The target is the glycine cleavage system H protein from Pentapetalae.

Target sequence: MALRLFASRAASRLGISLLPRSYATVVGDLKYTDSHEWVKVEGNSATIGITDHAQEHLGDVVYVELPEEGAAVSQGTAFGAVESVKASSDVNSPISGTVTEVNNEVGDSPGLVNSSPYEKGWIIKVDLSSSDELNSLMDADKYSKFCEEEDAKH

Starting nanobody (the binder), numbered sequentially along the chain: QVQLVESGGGLVQPGGSLRLSCAASGFTLSTASSYWVRQAPGKGPEWLSHMDRKTGNKKYTDSVKGRFTISRDNAKNTLYLQMNSLKPDDTAVYYCVAYVFSSGLRRYWGQGTQVTVSS

The two are predicted to dock like this:
């Protein structure tokens, strides 16, 4: 049984409000999952990371669990994890294939996931085994609506 | 079935030492990335130390570096945290966490063991 960690939330009596981030960046030429991963496909190569929405909700990332090059990944199956000071999240693969590159810079500097989620904060590159799986992923417009709906349920 | 069971916590005076143990079952600990995490009352989790599954390399957060040592006994399938020079601020519940690869990557937490540092 995973332990639920509760952030103590005390409303300030001095009128200090929490500044919600009401808009996370969504990049238009990527595909997205409902577990907040992005994928960029260039030919048969796919680059995978977590979204700006995901890193914002996680907070400061302190560790990234990376797979091995040559590992197999399957659509919807966790291949790694992102650990923050307040939460941890599995990183699920948007597609199936074989890991060709692992971003060791993120292993050394996990904060790149926060500061550069779509550029320097990529996690793995994958040689695709099935292009059909891309059809089940969200484009930027659908992902933006998904995030709005997800945030509104709270 | 995967289990992690922490032990070795207790009450200790400032400057004292404790060794925490985490007995793992249901998987081989040397094939997993392993962590010690603590949570003090009213605070969020603090990820203290990590032993990497690929290299066995050890990492520590700044607050415990030089005082705490993560180690593993493969024959006993047990992870350890040696805690020296304990301070009242080290008072917390200490958890063992492992990432296990099976049909995917899974994260498992132990039940935790209480450490209280008080004079």
């Amino acid at each position: 049984m995973a332990l639920r960690l509760f952030a103590s939330r005390a409303a300030s009596r001095l009128g200090i409000s929490l500044l919600p981030r009401s808009y996370a960046t969504v990049v238009g030429d990527l595909k997205y999952t409902d577990s907040h991963e992005w994928v960029k496909v260039e030919g048969n190569s796919a680059t995978i990371g977590i979204t700006d929405h995901a890193q914002e909700h996680l907070g400061d990332v302190v560790y990234v669990e990376l797979p091995e090059e040559g590992a197999a990944v399957s659509q919807g199956t966790a291949f790694g994890a992102v650990e923050s000071v307040k939460a941890s999240s599995d990183v699920n693969s948007p597609i199936s294939g074989t890991v060709t590159e692992v971003n060791n810079e993120v292993g050394d500097s996990p904060g790149l996931v926060n500061s550069s989620p779509y550029e320097k904060g990529w996690i793995i590159k994958v040689d695709l085994s099935s292009s059909d799986e891309l059809n089940s992923l969200m484009d930027a417009d659908k992902y933006s609506k998904f995030c709005e709906e997800e945030d509104a349920k709270h | 079935q995967v289990q992690l069971v922490e032990s070795g916590g207790g009450l200790v005076q400032p400057g004292g030492s404790l060794r925490l143990s985490c007995a793992a079952s249901g998987f081989t600990l040397s094939t997993a990335s392993s962590y010690w995490v603590r949570q003090a009352p009213g605070k969020g989790p603090e990820w203290l130390s990590h032993m990497d599954r690929k290299t066995g390399n050890k990492k520590y957060t700044d607050s415990v570096k030089g005082r705490f040592t993560i180690s593993r006994d493969n024959a006993k399938n047990t992870l350890y945290l040696q805690m020296n020079s304990l301070k009242p601020d080290d008072t917390a519940v200490y958890y063992c966490v492992a990432y296990v690869f099976s049909s995917g990557l899974r994260r498992y937490w132990g039940q935790g063991t209480q450490v209280t540092v008080s004079s």

All structures here are computed rather than measured, so every effect on binding is a prediction.

The first mutant changes phenylalanine 101 to lysine in the binder's CDR3, and predicted affinity decreases. Neither the starting design nor the mutant is placed reliably on the target, so no contacts explain the loss of ground when this aromatic ring gives way to a flexible, charged chain. The starting design remains the current lead.

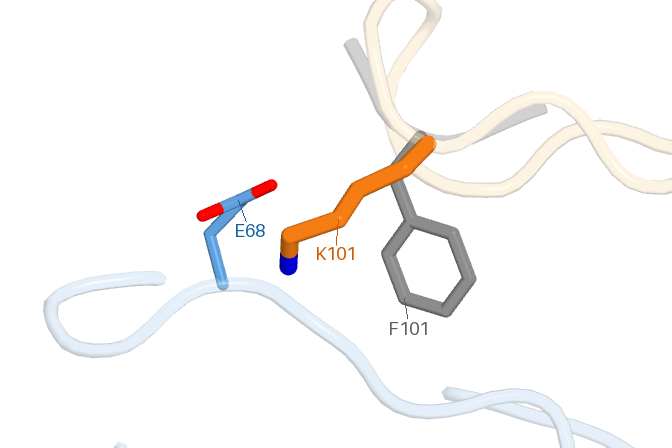
Phenylalanine 101 to lysine near target Glu68, with the old binder overlaid on the new pose, the old side chain in gray, the new one in orange and target residues in blue. Here and below, any dashes link polar atoms that lie close in one sampled model; the text counts only contacts that most of the models share.

Changing leucine 105 to aspartate, also in CDR3, is expected to reduce affinity. The binding position is again uncertain both before and after the change. A hydrophobic side chain has become a negative one, but the cost cannot be traced to a particular target residue. Leu105 is kept.

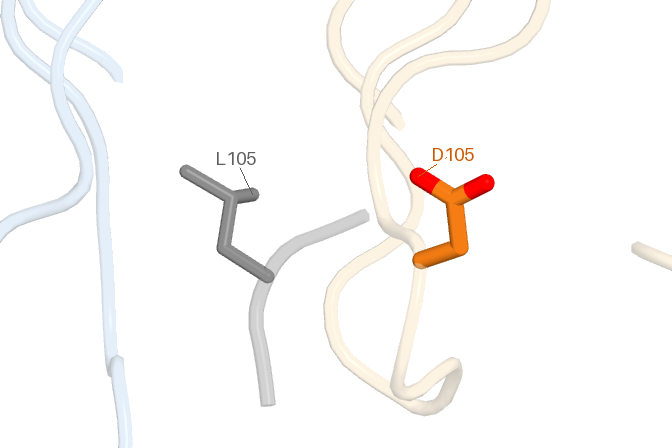
Leucine 105 to aspartate, with the old binder overlaid on the new pose and no target residue near enough to draw.

With tyrosine 35 changed to phenylalanine in CDR1, predicted affinity is higher. The binder now adopts a well-defined position, in which Phe35 rests against target Tyr63. The change removes only a hydroxyl group, which suggests that the ring suits this site and that a polar tip is awkward to accommodate, although there is no reliable earlier complex for comparison. This mutant becomes the current lead.

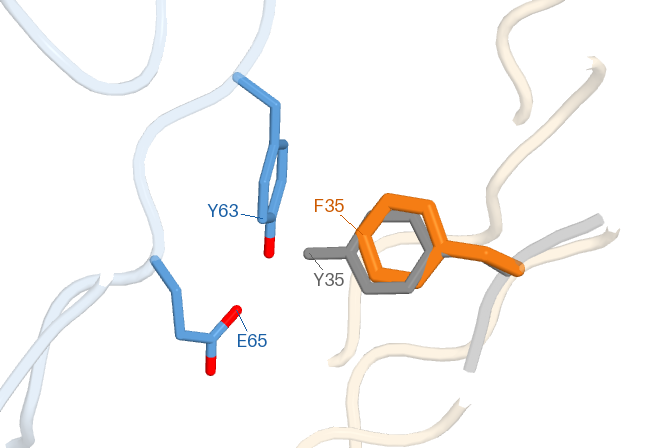
Tyrosine 35 to phenylalanine, shown with target Tyr63 and Glu65.

Replacing tyrosine 99 with lysine in CDR3 is expected to reduce affinity sharply. In the current lead, Tyr99 lies against target Tyr63, Glu65 and Ala81 and forms a hydrogen bond with Glu83. With lysine, the binder no longer has a dependable placement. A positive charge might seem a good match for the neighboring glutamates, but it apparently cannot substitute for the shape and rigidity of a ring. The change is dropped.

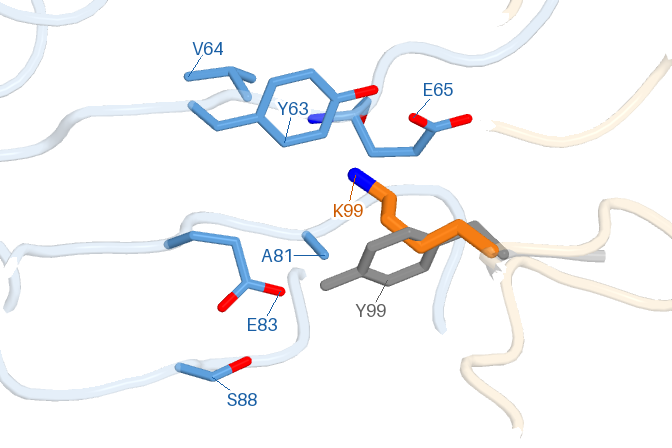
Tyrosine 99 to lysine, overlaid on the earlier pose among target Tyr63, Glu65, Ala81 and Glu83.

When tyrosine 99 is changed to histidine, predicted affinity increases greatly. His99 keeps the contacts with target Tyr63 and Glu65, gives up Ala81 and lies against Glu83. It also hydrogen-bonds to both Glu65 and Glu83, whereas tyrosine bonded only to Glu83.

The surrounding interface grows as well. Binder Ser33 now sits against target Tyr63, binder Phe35 reaches target Glu83, and the framework residue Trp47 forms a backbone-to-backbone hydrogen bond with target Val85. The smaller ring, with its two nitrogens, probably bridges the acidic side chains while letting its neighbors settle closer. The current lead now carries Phe35 and His99.

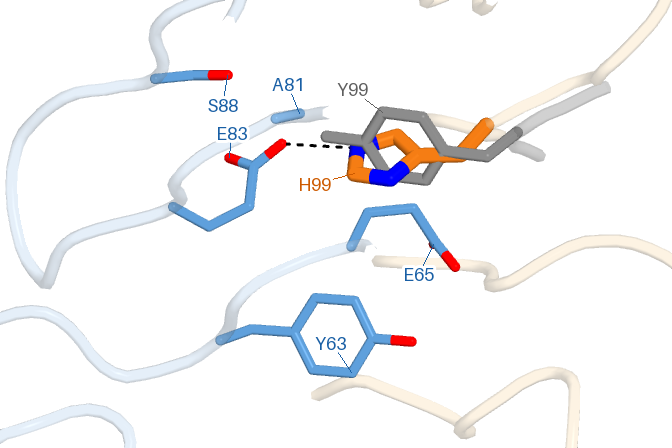
Tyrosine 99 to histidine, shown with target Tyr63, Glu65, Ala81 and Glu83.

Predicted affinity is much lower after leucine 105 is changed to asparagine. In the current lead, Leu105 covers target Glu65, Ala78, Gly80 and Ala81, and its backbone hydrogen-bonds to that of Ala78. The mutant cannot be positioned with confidence. Alanine and glycine offer a largely nonpolar surface, which probably gives an amide little in return for the water it must shed. The earlier aspartate result is consistent with this reading, and leucine stays.

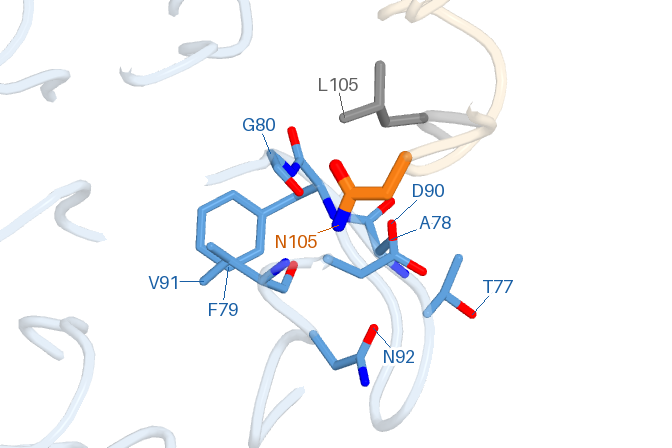
Leucine 105 to asparagine, overlaid on the earlier pose near target Thr77, Ala78, Phe79 and Gly80.

Changing serine 33 to isoleucine in CDR1 causes a large decrease in predicted affinity. Ser33 hydrogen-bonds to target Tyr63 and Glu65 and fits against Tyr63, while the isoleucine mutant has no reliable binding position. Isoleucine lacks the hydroxyl and adds branched bulk. Either lost hydrogen bonding or crowding could be responsible, and this mutant does not separate the two. Ser33 is retained.

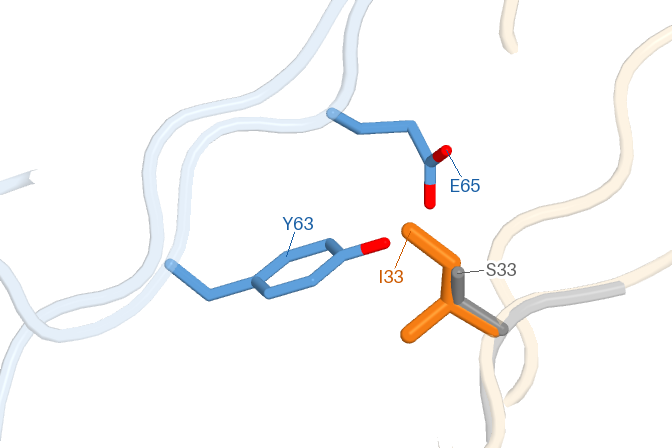
Serine 33 to isoleucine, overlaid on the earlier pose beside target Tyr63 and Glu65.

Substituting leucine for phenylalanine 101 is expected to reduce affinity. Both side chains contact target Glu65 and Pro67, so the visible differences lie elsewhere. Binder Trp47 leaves target Val62 and Val85 and meets Ser88, binder Arg107 loses its contact with Ser88, and binder Lys54 gains a hydrogen bond to the Pro67 backbone. A flat ring may sit better against the proline and hold the binder in a more favorable orientation, an idea that also fits the lysine result. The current lead keeps Phe101.

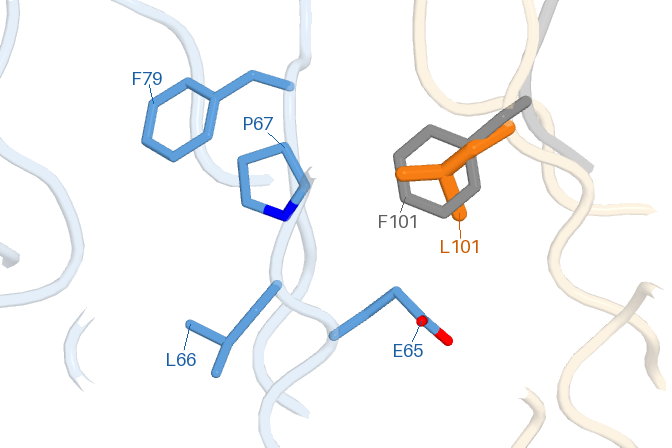
Phenylalanine 101 to leucine, shown with target Glu65, Leu66, Pro67 and Phe79.

For histidine 99 to phenylalanine, predicted affinity falls steeply. Phe99 contacts target Tyr63, Glu65, Ala81 and Glu83, but it cannot make histidine's hydrogen bonds to the glutamates. The neighboring interactions that arrived with histidine also disappear: binder Ser33 against Tyr63, Phe35 against Glu83, and the Trp47 backbone bond to Val85. Taken with tyrosine and lysine, this suggests that neither a ring nor polarity is sufficient alone, and that the site favors a compact ring able to bond to both acids. His99 stays.

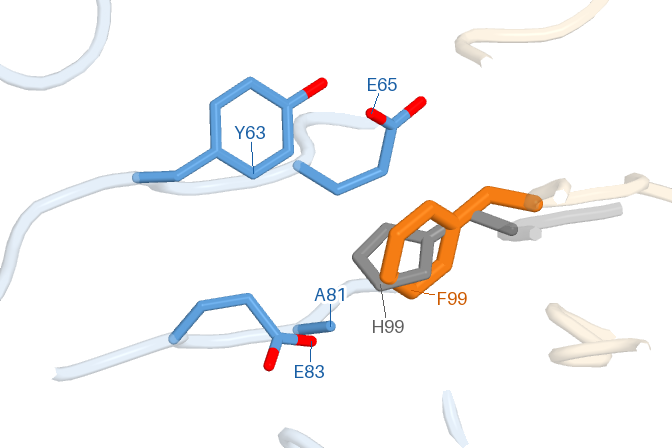
Histidine 99 to phenylalanine, shown with target Tyr63, Glu65, Ala81 and Glu83.

The change of leucine 105 to tryptophan is expected to reduce affinity substantially. Leucine's fit over target Glu65, Ala78, Gly80 and Ala81 gives way to a complex with no well-defined arrangement. Tryptophan is largely hydrophobic, but it may be too bulky to let the binder's backbone pair with Ala78. Since aspartate and asparagine also fared worse, the position appears to need both nonpolar character and moderate size. The current lead is unchanged.

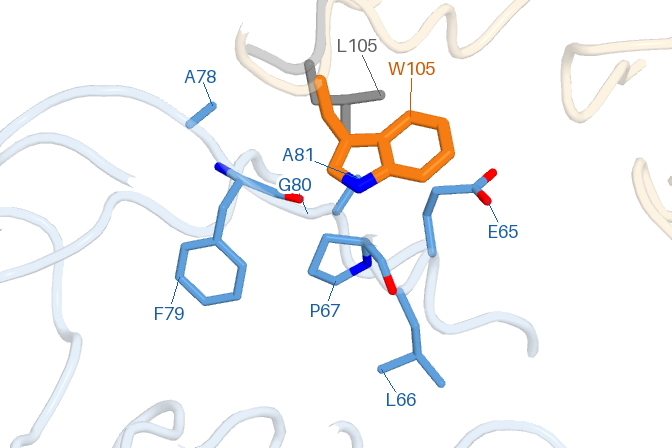
Leucine 105 to tryptophan, overlaid on the earlier pose near target Glu65, Pro67, Ala78, Gly80 and Ala81.

Changing phenylalanine 35 to asparagine gives a far lower predicted affinity. Phe35 lies against target Tyr63 and Glu83, whereas Asn35 makes no consistent contact with the target. Binder Ser33 and Asp52 also lose their close fit against Tyr63, and Trp47 loses its fit against Val85. The small polar side chain probably leaves a gap that loosens the whole cluster around the target tyrosine. It is not carried forward.

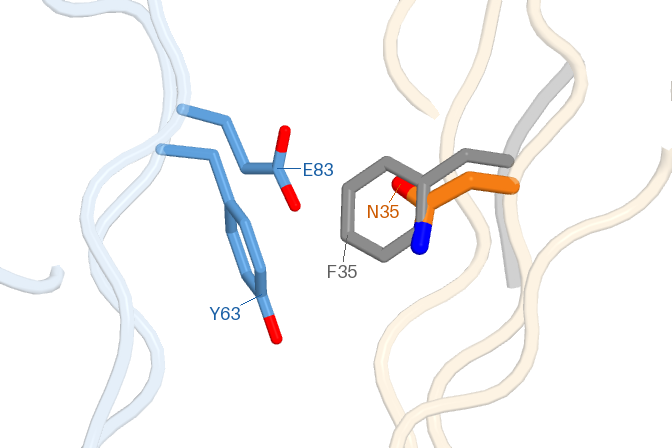
Phenylalanine 35 to asparagine, shown with target Tyr63 and Glu83.

With phenylalanine 35 changed to isoleucine, predicted affinity decreases. Ile35 only grazes target Glu83 and no longer reaches Tyr63, and binder Ser33 also loses its snug fit against that tyrosine. Binder Lys54 gains a hydrogen bond to the target Pro67 backbone, while binder Asp52 comes close to the similarly charged target Glu65. The penalty is smaller than for asparagine, so hydrophobic bulk seems to help. Of the four residues seen here, however, an aromatic ring without a hydroxyl appears to suit Tyr63 best, and Phe35 remains.

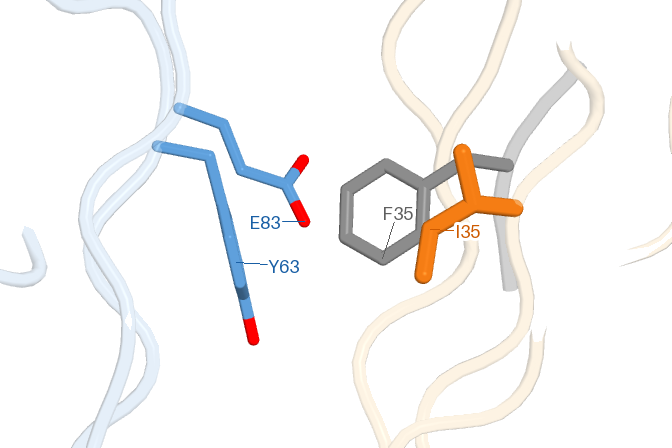
Phenylalanine 35 to isoleucine, shown with target Tyr63 and Glu83.

Replacing histidine 50 with glycine in CDR2 is expected to enhance affinity. His50 rested against target Tyr63, and Gly50 makes no lasting contact. Binder Phe35 loses its contact with target Glu83, and His99 loses its contact with Tyr63. Binder Lys54 trades a salt bridge with target Glu68 for a hydrogen bond to the Pro67 backbone, and binder Asp52 moves near the negative charge of Glu65.

These mostly unfavorable-looking shifts do not explain the gain. Removing the side chain may relieve crowding around target Tyr63, but that is conjecture. Gly50 joins Phe35 and His99 in the current lead.

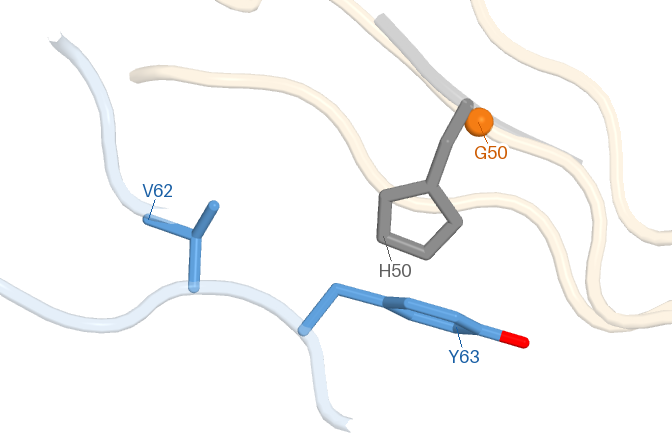
Histidine 50 to glycine, shown with target Val62 and Tyr63.

Changing lysine 54 to arginine in CDR2 leaves predicted affinity essentially unchanged. In place of lysine's hydrogen bond to the target Pro67 backbone, Arg54 lies along Leu66 and Glu68 and hydrogen-bonds to Asn104. Binder Leu105 regains contact with target Glu65, but close contacts are lost between binder Ser33 and target Tyr63, His99 and Glu83, and Phe101 and Pro67. The gains and losses seem to offset each other, and the current lead keeps lysine.

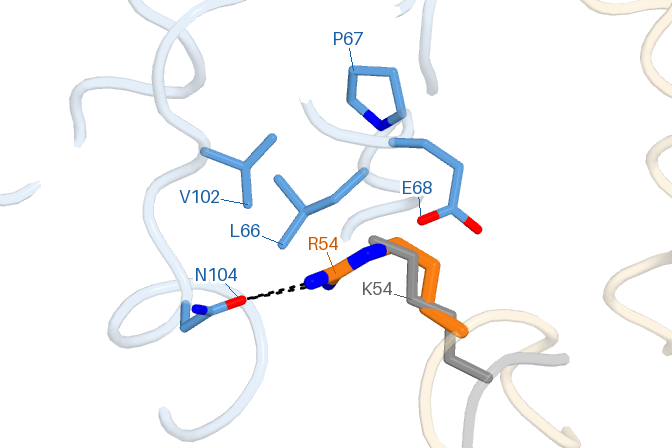
Lysine 54 to arginine, shown with target Leu66, Pro67, Glu68 and Asn104.

Predicted affinity is about the same when arginine 107 is changed to lysine in CDR3. Both residues form salt bridges with target Glu83 and Asp90, and lysine adds a hydrogen bond to Ser88 that brings no clear benefit. The positive charge they share probably matters more than the shape of the group carrying it. Arg107 is retained.

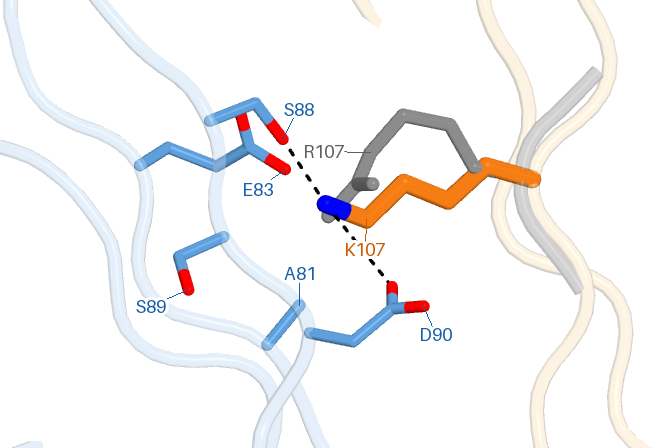
Arginine 107 to lysine, shown with target Glu83, Ser88 and Asp90.

The best design overall combines tyrosine 35 to phenylalanine, histidine 50 to glycine and tyrosine 99 to histidine. Its predicted affinity is far higher than that of the starting nanobody, and its interface is modeled with confidence.

Final sequence: QVQLVESGGGLVQPGGSLRLSCAASGFTLSTASSFWVRQAPGKGPEWLSGMDRKTGNKKYTDSVKGRFTISRDNAKNTLYLQMNSLKPDDTAVYYCVAHVFSSGLRRYWGQGTQVTVSS

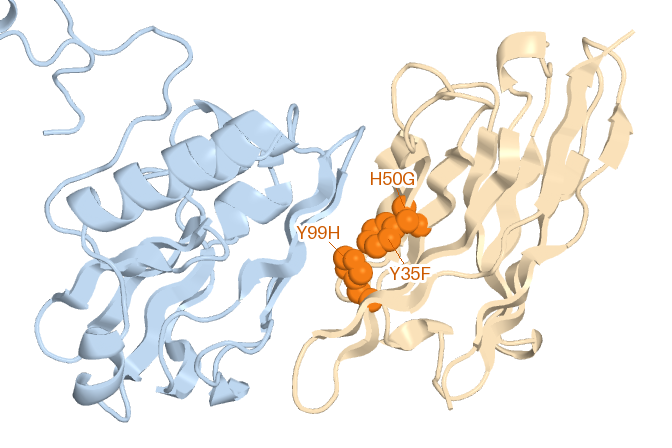
The whole final complex, with the target in pale blue, the binder in pale orange and the side chains that differ from the start as orange spheres.

The predictions favor a binder that surrounds Tyr63 on the target's strand surface and supplies partners for the nearby acidic residues. Histidine at binder position 99 bridges target Glu65 and Glu83, phenylalanine at 35 rests on Tyr63, and a small hydroxyl-bearing residue at 33 bonds to Tyr63 and Glu65. Glycine is preferred over histidine at 50, for reasons that remain unclear. In CDR3, an aromatic ring at 101 suits target Pro67, and a medium-sized aliphatic residue at 105 suits Ala78 and Gly80.

Lysine and arginine serve about equally at binder position 107, facing target Glu83 and Asp90, and at 54, beside the loop around Pro67. Other modeled contacts were not tested by substitution: binder Trp47 against target Val62, Glu83 and Val85, Asp52 bonded to Tyr63, and Arg53 in salt bridges with Glu65 and Glu68.

The predictions disfavor polar or oversized side chains at 105, hydrophobic bulk at 33, and loss of the ring at 35 or 101. They also disfavor a nonpolar ring or a lysine at 99, where positive charge alone does not appear to satisfy the target's acidic surface.